The starting design, a 93-residue minibinder, lay with its third and fourth helices against the carrier domain of Preu3, a non-reducing polyketide synthase from Preussia isomera. Every structure and outcome described here was computed, and none was measured.

Target sequence: VDYLAQVKALLHKVSDVPIDTIQKDSTLDDLGIDSLMVMEVQTEVHSEFQLTIPNKDWATLETPGKLAEYLAKTL

Starting binder sequence: MSEEEKKEFLIELLEELREKANSLPPGAREILESFVDRLIEEIKSGELSKEIAYSETKNFLKRFRREVKKEKVEDFGELREILEILIEFLLEN

Structure prediction before any mutation:
Amino acid sequence: VDYLAQVKALLHKVSDVPIDTIQKDSTLDDLGIDSLMVMEVQTEVHSEFQLTIPNKDWATLETPGKLAEYLAKTL
Amino acid sequence: MSEEEKKEFLIELLEELREKANSLPPGAREILESFVDRLIEEIKSGELSKEIAYSETKNFLKRFRREVKKEKVEDFGELREILEILIEFLLEN
């Protein structure tokens, strides 16, 4: 399963960043997604996928593509 | 970790978070203190469930982020780290 579309929708829901500007390789920093928004994304990932991503793993998930790959590998 | 150990750990985190709230502007501080006080009460009364923790955390984060932006809080320091640990623990346990 390819999770990129779902990740983009999730990031849009939390941040209101236009979904068409959220690219696979966009850094979360460049999108204006701060640490509090990342915490909100964590709660949405939990709700959507029944998964709590360890805080230590979040440091490596700096783009929508990497988050989607993480979900594909973990789920 | 036993259920009693989980409660003690959560209360310790929440109390530390409450202490760090003193560095925040009044609006953000009130939101954080209210969240902390409610969770502590629910833990002590045995009323905290996974569903309640999720719901309250989601509401808190939304309100807190809005208020932090409104009051232009730029640096959370240790407060951010404590929040990250708390949320991970609440969602997992």

The binder's F64, V68 and F76 gathered around target L36, while its L61, L83, E84 and I87 surrounded target M39. Binder R65 and K58 formed salt bridges to target E40 and E44, respectively. Farther along, binder Y54 and L91 met target T43 and H46, and binder E88 hydrogen-bonded to target N55. Each step mutated the parent sequence, the best binder so far, and was judged against it.

The first step, F64→Y with L83→E, was predicted to be strongly deleterious. No reliable pose emerged. The original side chains had touched target L36 and M39, so a hydroxyl and a carboxylate were plausibly unwelcome beside these nonpolar groups.

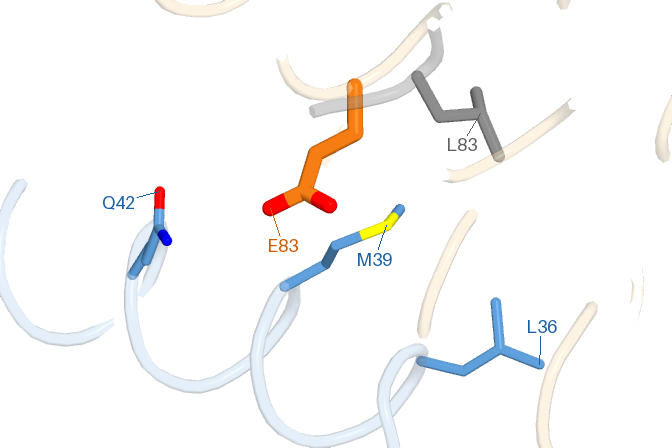
L83→E near target L36, M39 and Q42, with the old side chain gray, the new one orange and target residues blue. The close-ups each come from a single predicted structure, whose polar contacts are dashed; some don't hold up in repeat predictions, and the text doesn't count them.

E84→N, E88→Q, L91→M and E92→Q together were also predicted to be highly deleterious. The contacts offered little explanation: M91 kept leucine's partners, and Q88 added hydrogen bonds to target Q42 and the I53 backbone. Extra hydrogen bonds did not guarantee a better design.

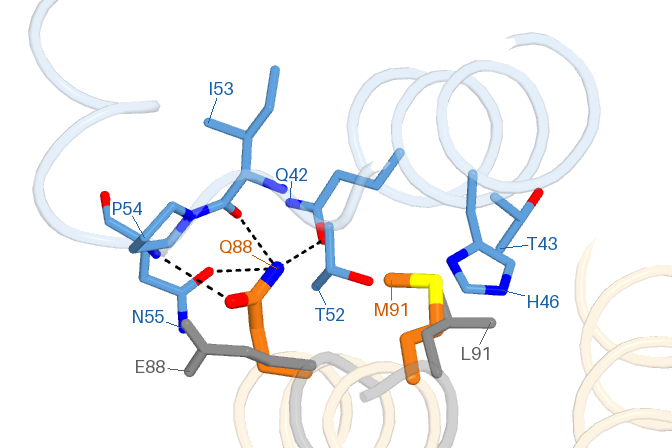
E88→Q and L91→M beside target Q42, T43, H46, T52, I53 and N55.

For K58→Y with K62→E, the predicted effect was deleterious. Tyrosine replaced the salt bridge to target E44 with a hydrogen bond and packing, while E62 placed a negative charge at the fringe of target E40. Either could have been costly.

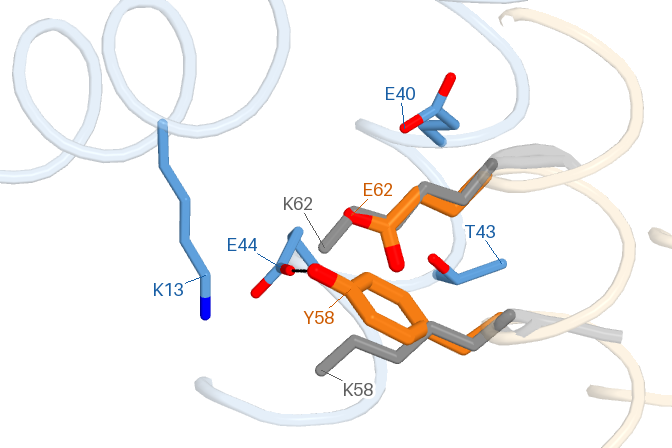
K58→Y and K62→E with target K13, E40, T43 and E44.

Y54→D with K58→L was predicted to be beneficial, and the pair entered the parent sequence. D54 hydrogen-bonded to target H46 and stayed against S47. Leucine gave up the salt bridge but lay against target T43 and E44, and removed a positive charge from near target K13. Binder K50 and T57 gained contacts with target H46 and T43, respectively, and L91 gained a backbone hydrogen bond with that histidine, suggesting a closer fit without the bulky tyrosine.

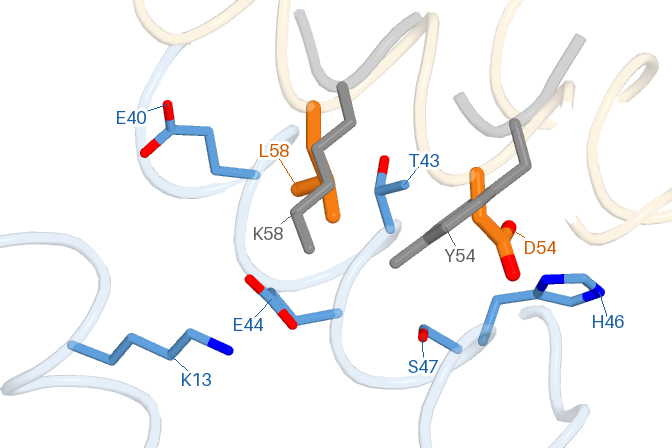
Y54→D and K58→L among target K13, T43, E44, H46 and S47.

The combination of K50→S, G77→E, R80→K and E84→M was predicted to be beneficial as well, and all were carried forward. Whereas R80 had simply rested on target S35, K80 hydrogen-bonded to it and reached L36 and M39. M84 lay against target M39 and N55, keeping the backbone hydrogen bond to the latter. S50 largely withdrew from target H46, and E77 made no lasting contact. A more nonpolar enclosure of target M39 was a plausible cause, though no mutation was isolated.

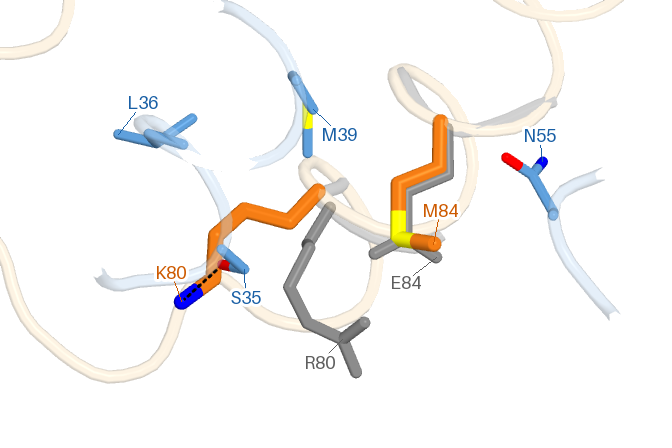
E84→M and R80→K with target S35, L36, M39 and N55.

A strongly deleterious result was predicted for S50→T, L61→A, R65→K and E92→N. Alanine no longer reached target M39, and lysine preserved arginine's polar interactions but lost target M37. Binder T57 and L58 also shed contacts. Thinner packing at the center probably mattered more than the peripheral mutations.

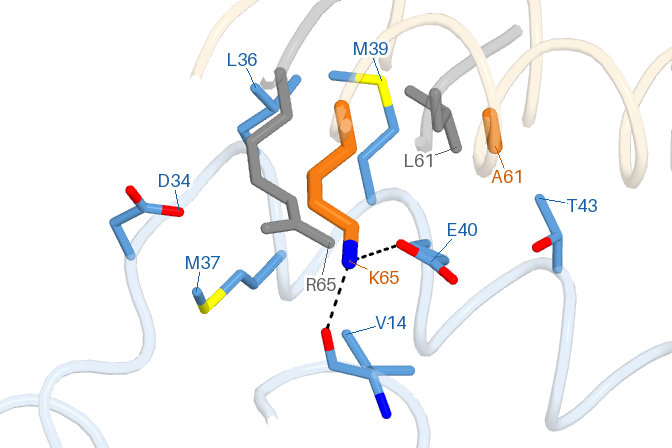
R65→K and L61→A near target V14, L36, M37, M39, E40 and T43.

K62→R with E67→A was predicted to be neutral, and the parent sequence was retained. R62 only grazed target K13 and E40, and binder position 67 stayed clear of the target.

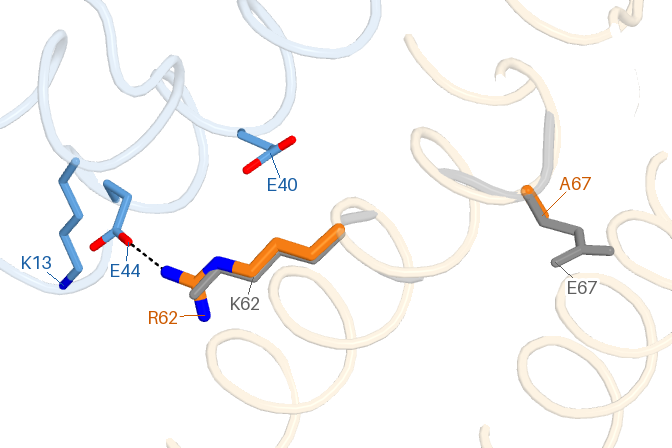
K62→R and E67→A with target K13, E40 and E44.

Likewise neutral in prediction were S23→A, E47→T, F76→I and M84→F, made together and not adopted. The first two lay outside the interface. I76 lost touch with target L36, whereas F84 kept methionine's contacts and added target W58. The changes may have offset each other, or each may have mattered little.

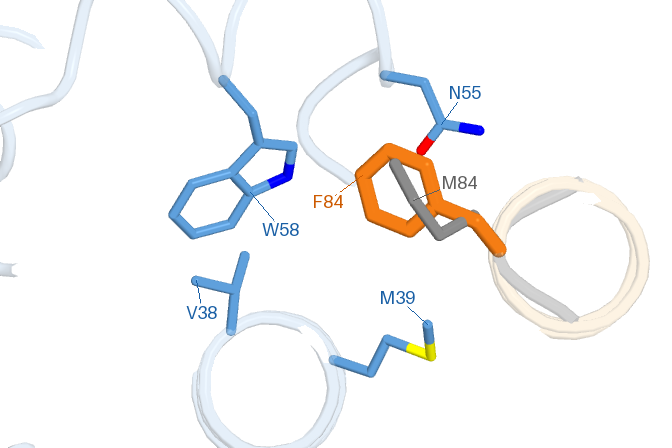
M84→F beside target V38, M39, N55 and W58.

D54→N with L91→Y was predicted to be severely deleterious. Asparagine reproduced aspartate's contacts, but tyrosine lost target Q42 and T52 and the backbone hydrogen bonds with H46 and T52. The ring apparently fitted poorly in leucine's place, although the lost charge at binder position 54 could have contributed.

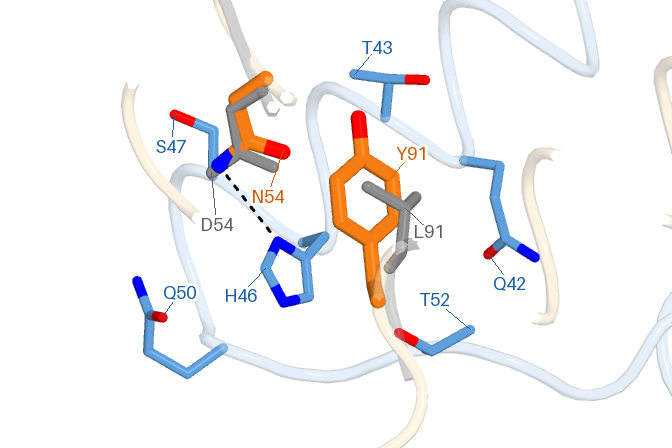
L91→Y and D54→N with target Q42, T43, H46, S47 and T52.

Pairing K62→R with E78→D gave a neutral prediction and left the parent sequence unchanged. Here R62 formed a salt bridge to target E40, while D78 remained away from the interface. An ion pair at the rim may gain little over separate hydration of its charges.

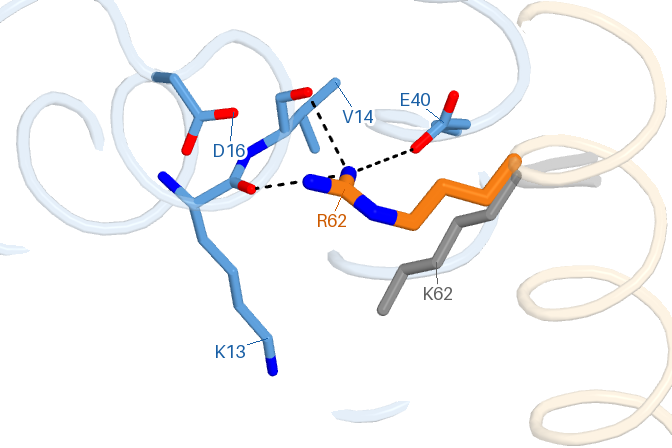
K62→R near target K13, V14, D16 and E40.

The step comprising L61→F, K62→A, I87→V and L91→A was predicted to be markedly deleterious. V87 left target M39 for Q42, and A91 lost target Q42 and T43 despite keeping its backbone hydrogen bonds. F61 reached target L36 as binder R65 lost it, and A62 remained marginal. Shortening the two aliphatic side chains likely loosened the fourth helix's fit.

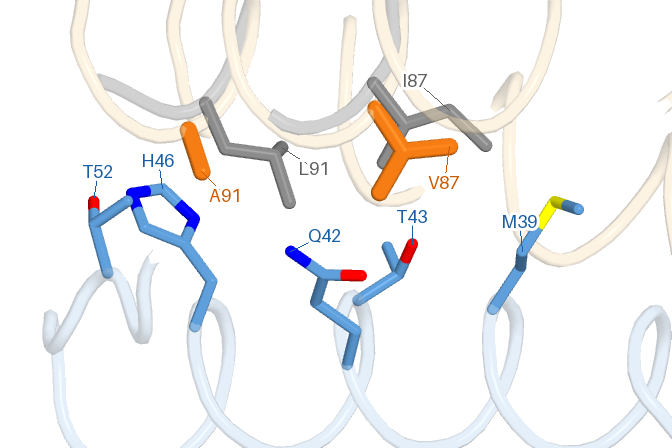
L91→A and I87→V with target M39, Q42, T43, H46 and T52.

L58→R, L61→E, K80→V and L83→M were jointly predicted to be very deleterious. R58 touched only target T43, with no salt bridge to the nearby glutamates. E61 gained a hydrogen bond to target T43 but put a carboxylate against M39 and E40, probably incurring both desolvation and repulsion. V80 lost the hydrogen bond to target S35 and the contact with M39, which M83 still touched.

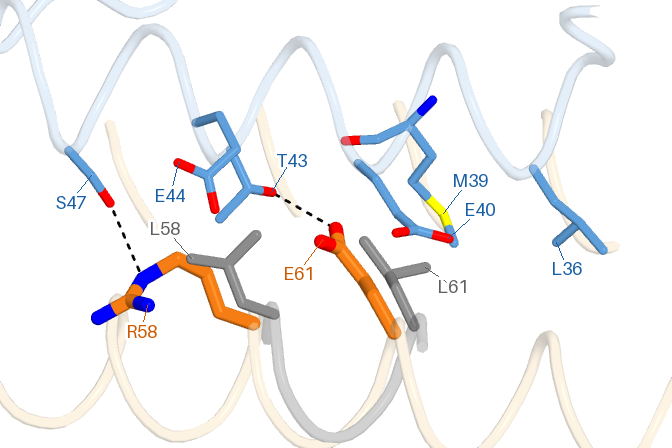
L61→E and L58→R among target M39, E40, T43 and E44.

With D54→E, L61→I, L83→F and E88→D, the prediction was again strongly deleterious. The complex could not be modelled with confidence, leaving the cause uncertain. Each mutation preserved chemical class but changed length or shape, which could have disturbed the packing around target M39 or the hydrogen bonds to H46 and N55.

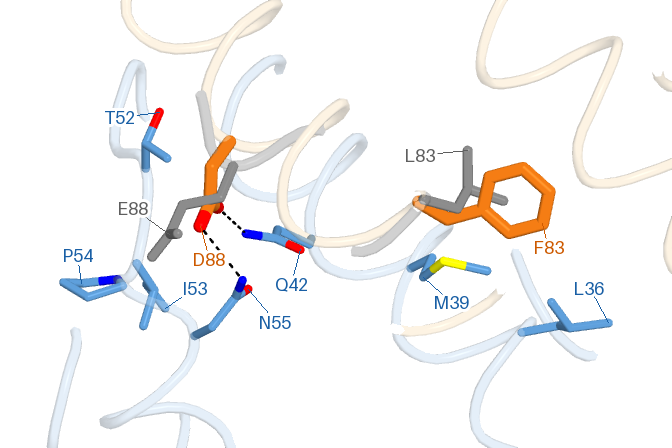
E88→D and L83→F near target L36, M39, Q42 and N55.

D54→K with K62→R was predicted to be deleterious. K54 lay against target H46 and S47 without aspartate's hydrogen bond, while R62 paired with target E40. Because K62→R had appeared in neutral variants, the charge reversal was the likelier cause.

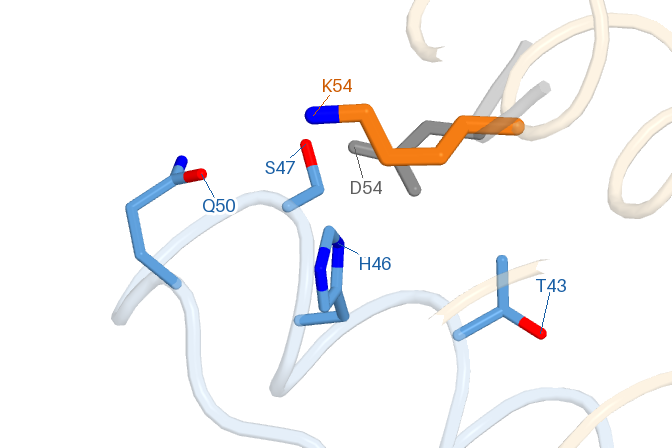
D54→K with target T43, H46, S47 and Q50.

The mutations S34→N, S45→T, D54→A and R66→A also had a deleterious predicted effect. Only D54 had been in steady contact with the target, and alanine scarcely reached it. Target H46 lost its hydrogen bonds with binder residues 54 and 91, and a new one from binder S50 apparently did not compensate.

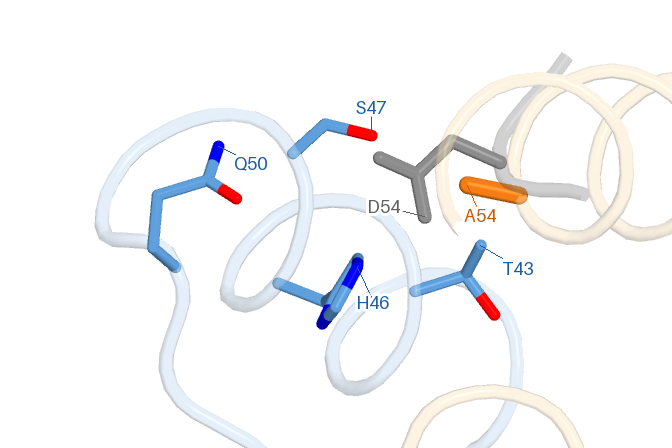
D54→A beside target T43, H46, S47 and Q50.

E47→T with K62→R was predicted to be neutral and was not kept. Binder T47 sat in a loop away from the interface, and R62, like the lysine, just brushed target E40.

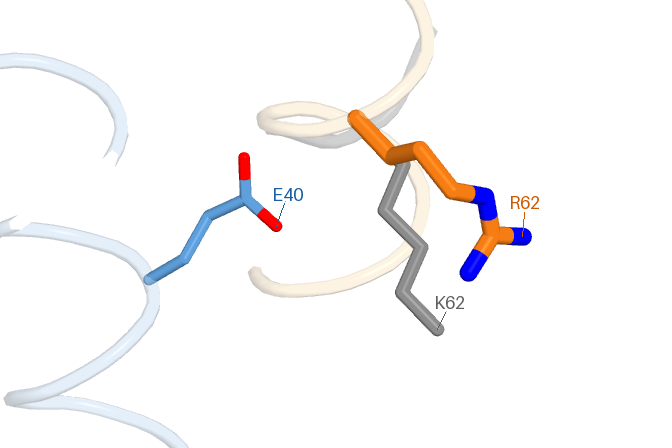
K62→R near target E40.

D54→T, L58→Y, F64→E and R65→Y were predicted to be strongly deleterious as a group. No dependable pose was obtained. The mutations put a charge where phenylalanine had met target L36 and removed the arginine that paired with target E40, both plausible liabilities.

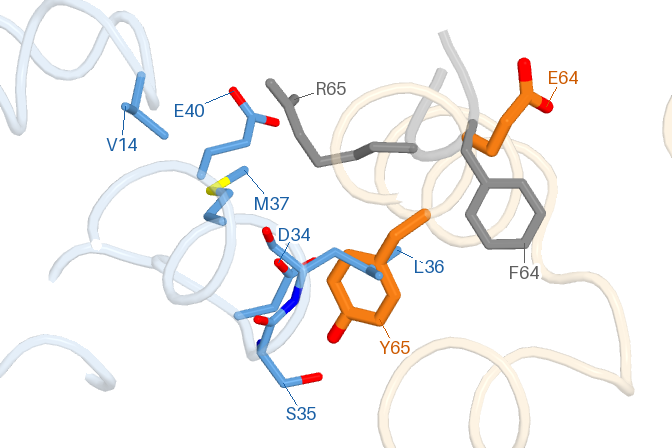
R65→Y and F64→E, laid onto the parent's pose, with target V14, L36, M37 and E40.

The best design overall came from the fifth step and carried K50→S, Y54→D, K58→L, G77→E, R80→K and E84→M. It was predicted to be a large improvement on the start, with a confidently modelled interface.

Final binder sequence: MSEEEKKEFLIELLEELREKANSLPPGAREILESFVDRLIEEIKSGELSSEIADSETLNFLKRFRREVKKEKVEDFEELKEILMILIEFLLEN

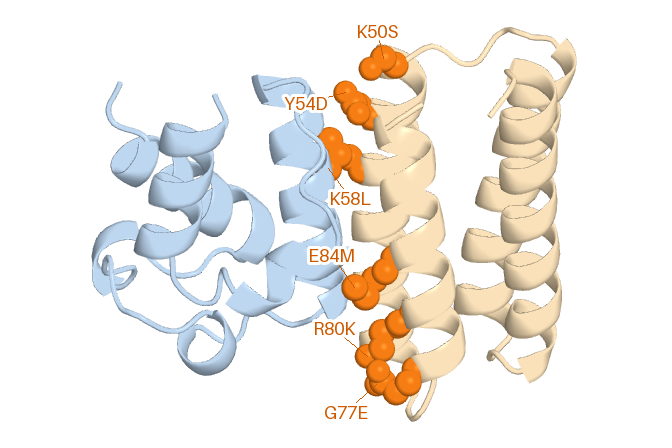
The final complex, with the target pale blue, the binder pale orange and side chains that differ from the start as orange spheres.

Although mutations were always tested in groups, the predictions favored a consistent pattern: nonpolar packing bordered by well-placed hydrogen bonds. Target L36 and M39 were best served by binder L61, F64, L83 and I87, with methionine or phenylalanine at 84 and K80 reaching across to target S35. Leucine suited binder position 58, over target T43 and E44, and position 91, among target Q42, T43, H46 and T52. At the borders, the favored partners were binder D54 for target H46, E88 for target N55, and R65 for target E40 and the V14 backbone.

The predictions argued against carboxylates at binder positions 61, 64 and 83, against shortening 61, 87 or 91, against tyrosine at 58 or 91, and against replacing D54, even with a close relative. An added salt bridge from binder position 62 brought no predicted gain.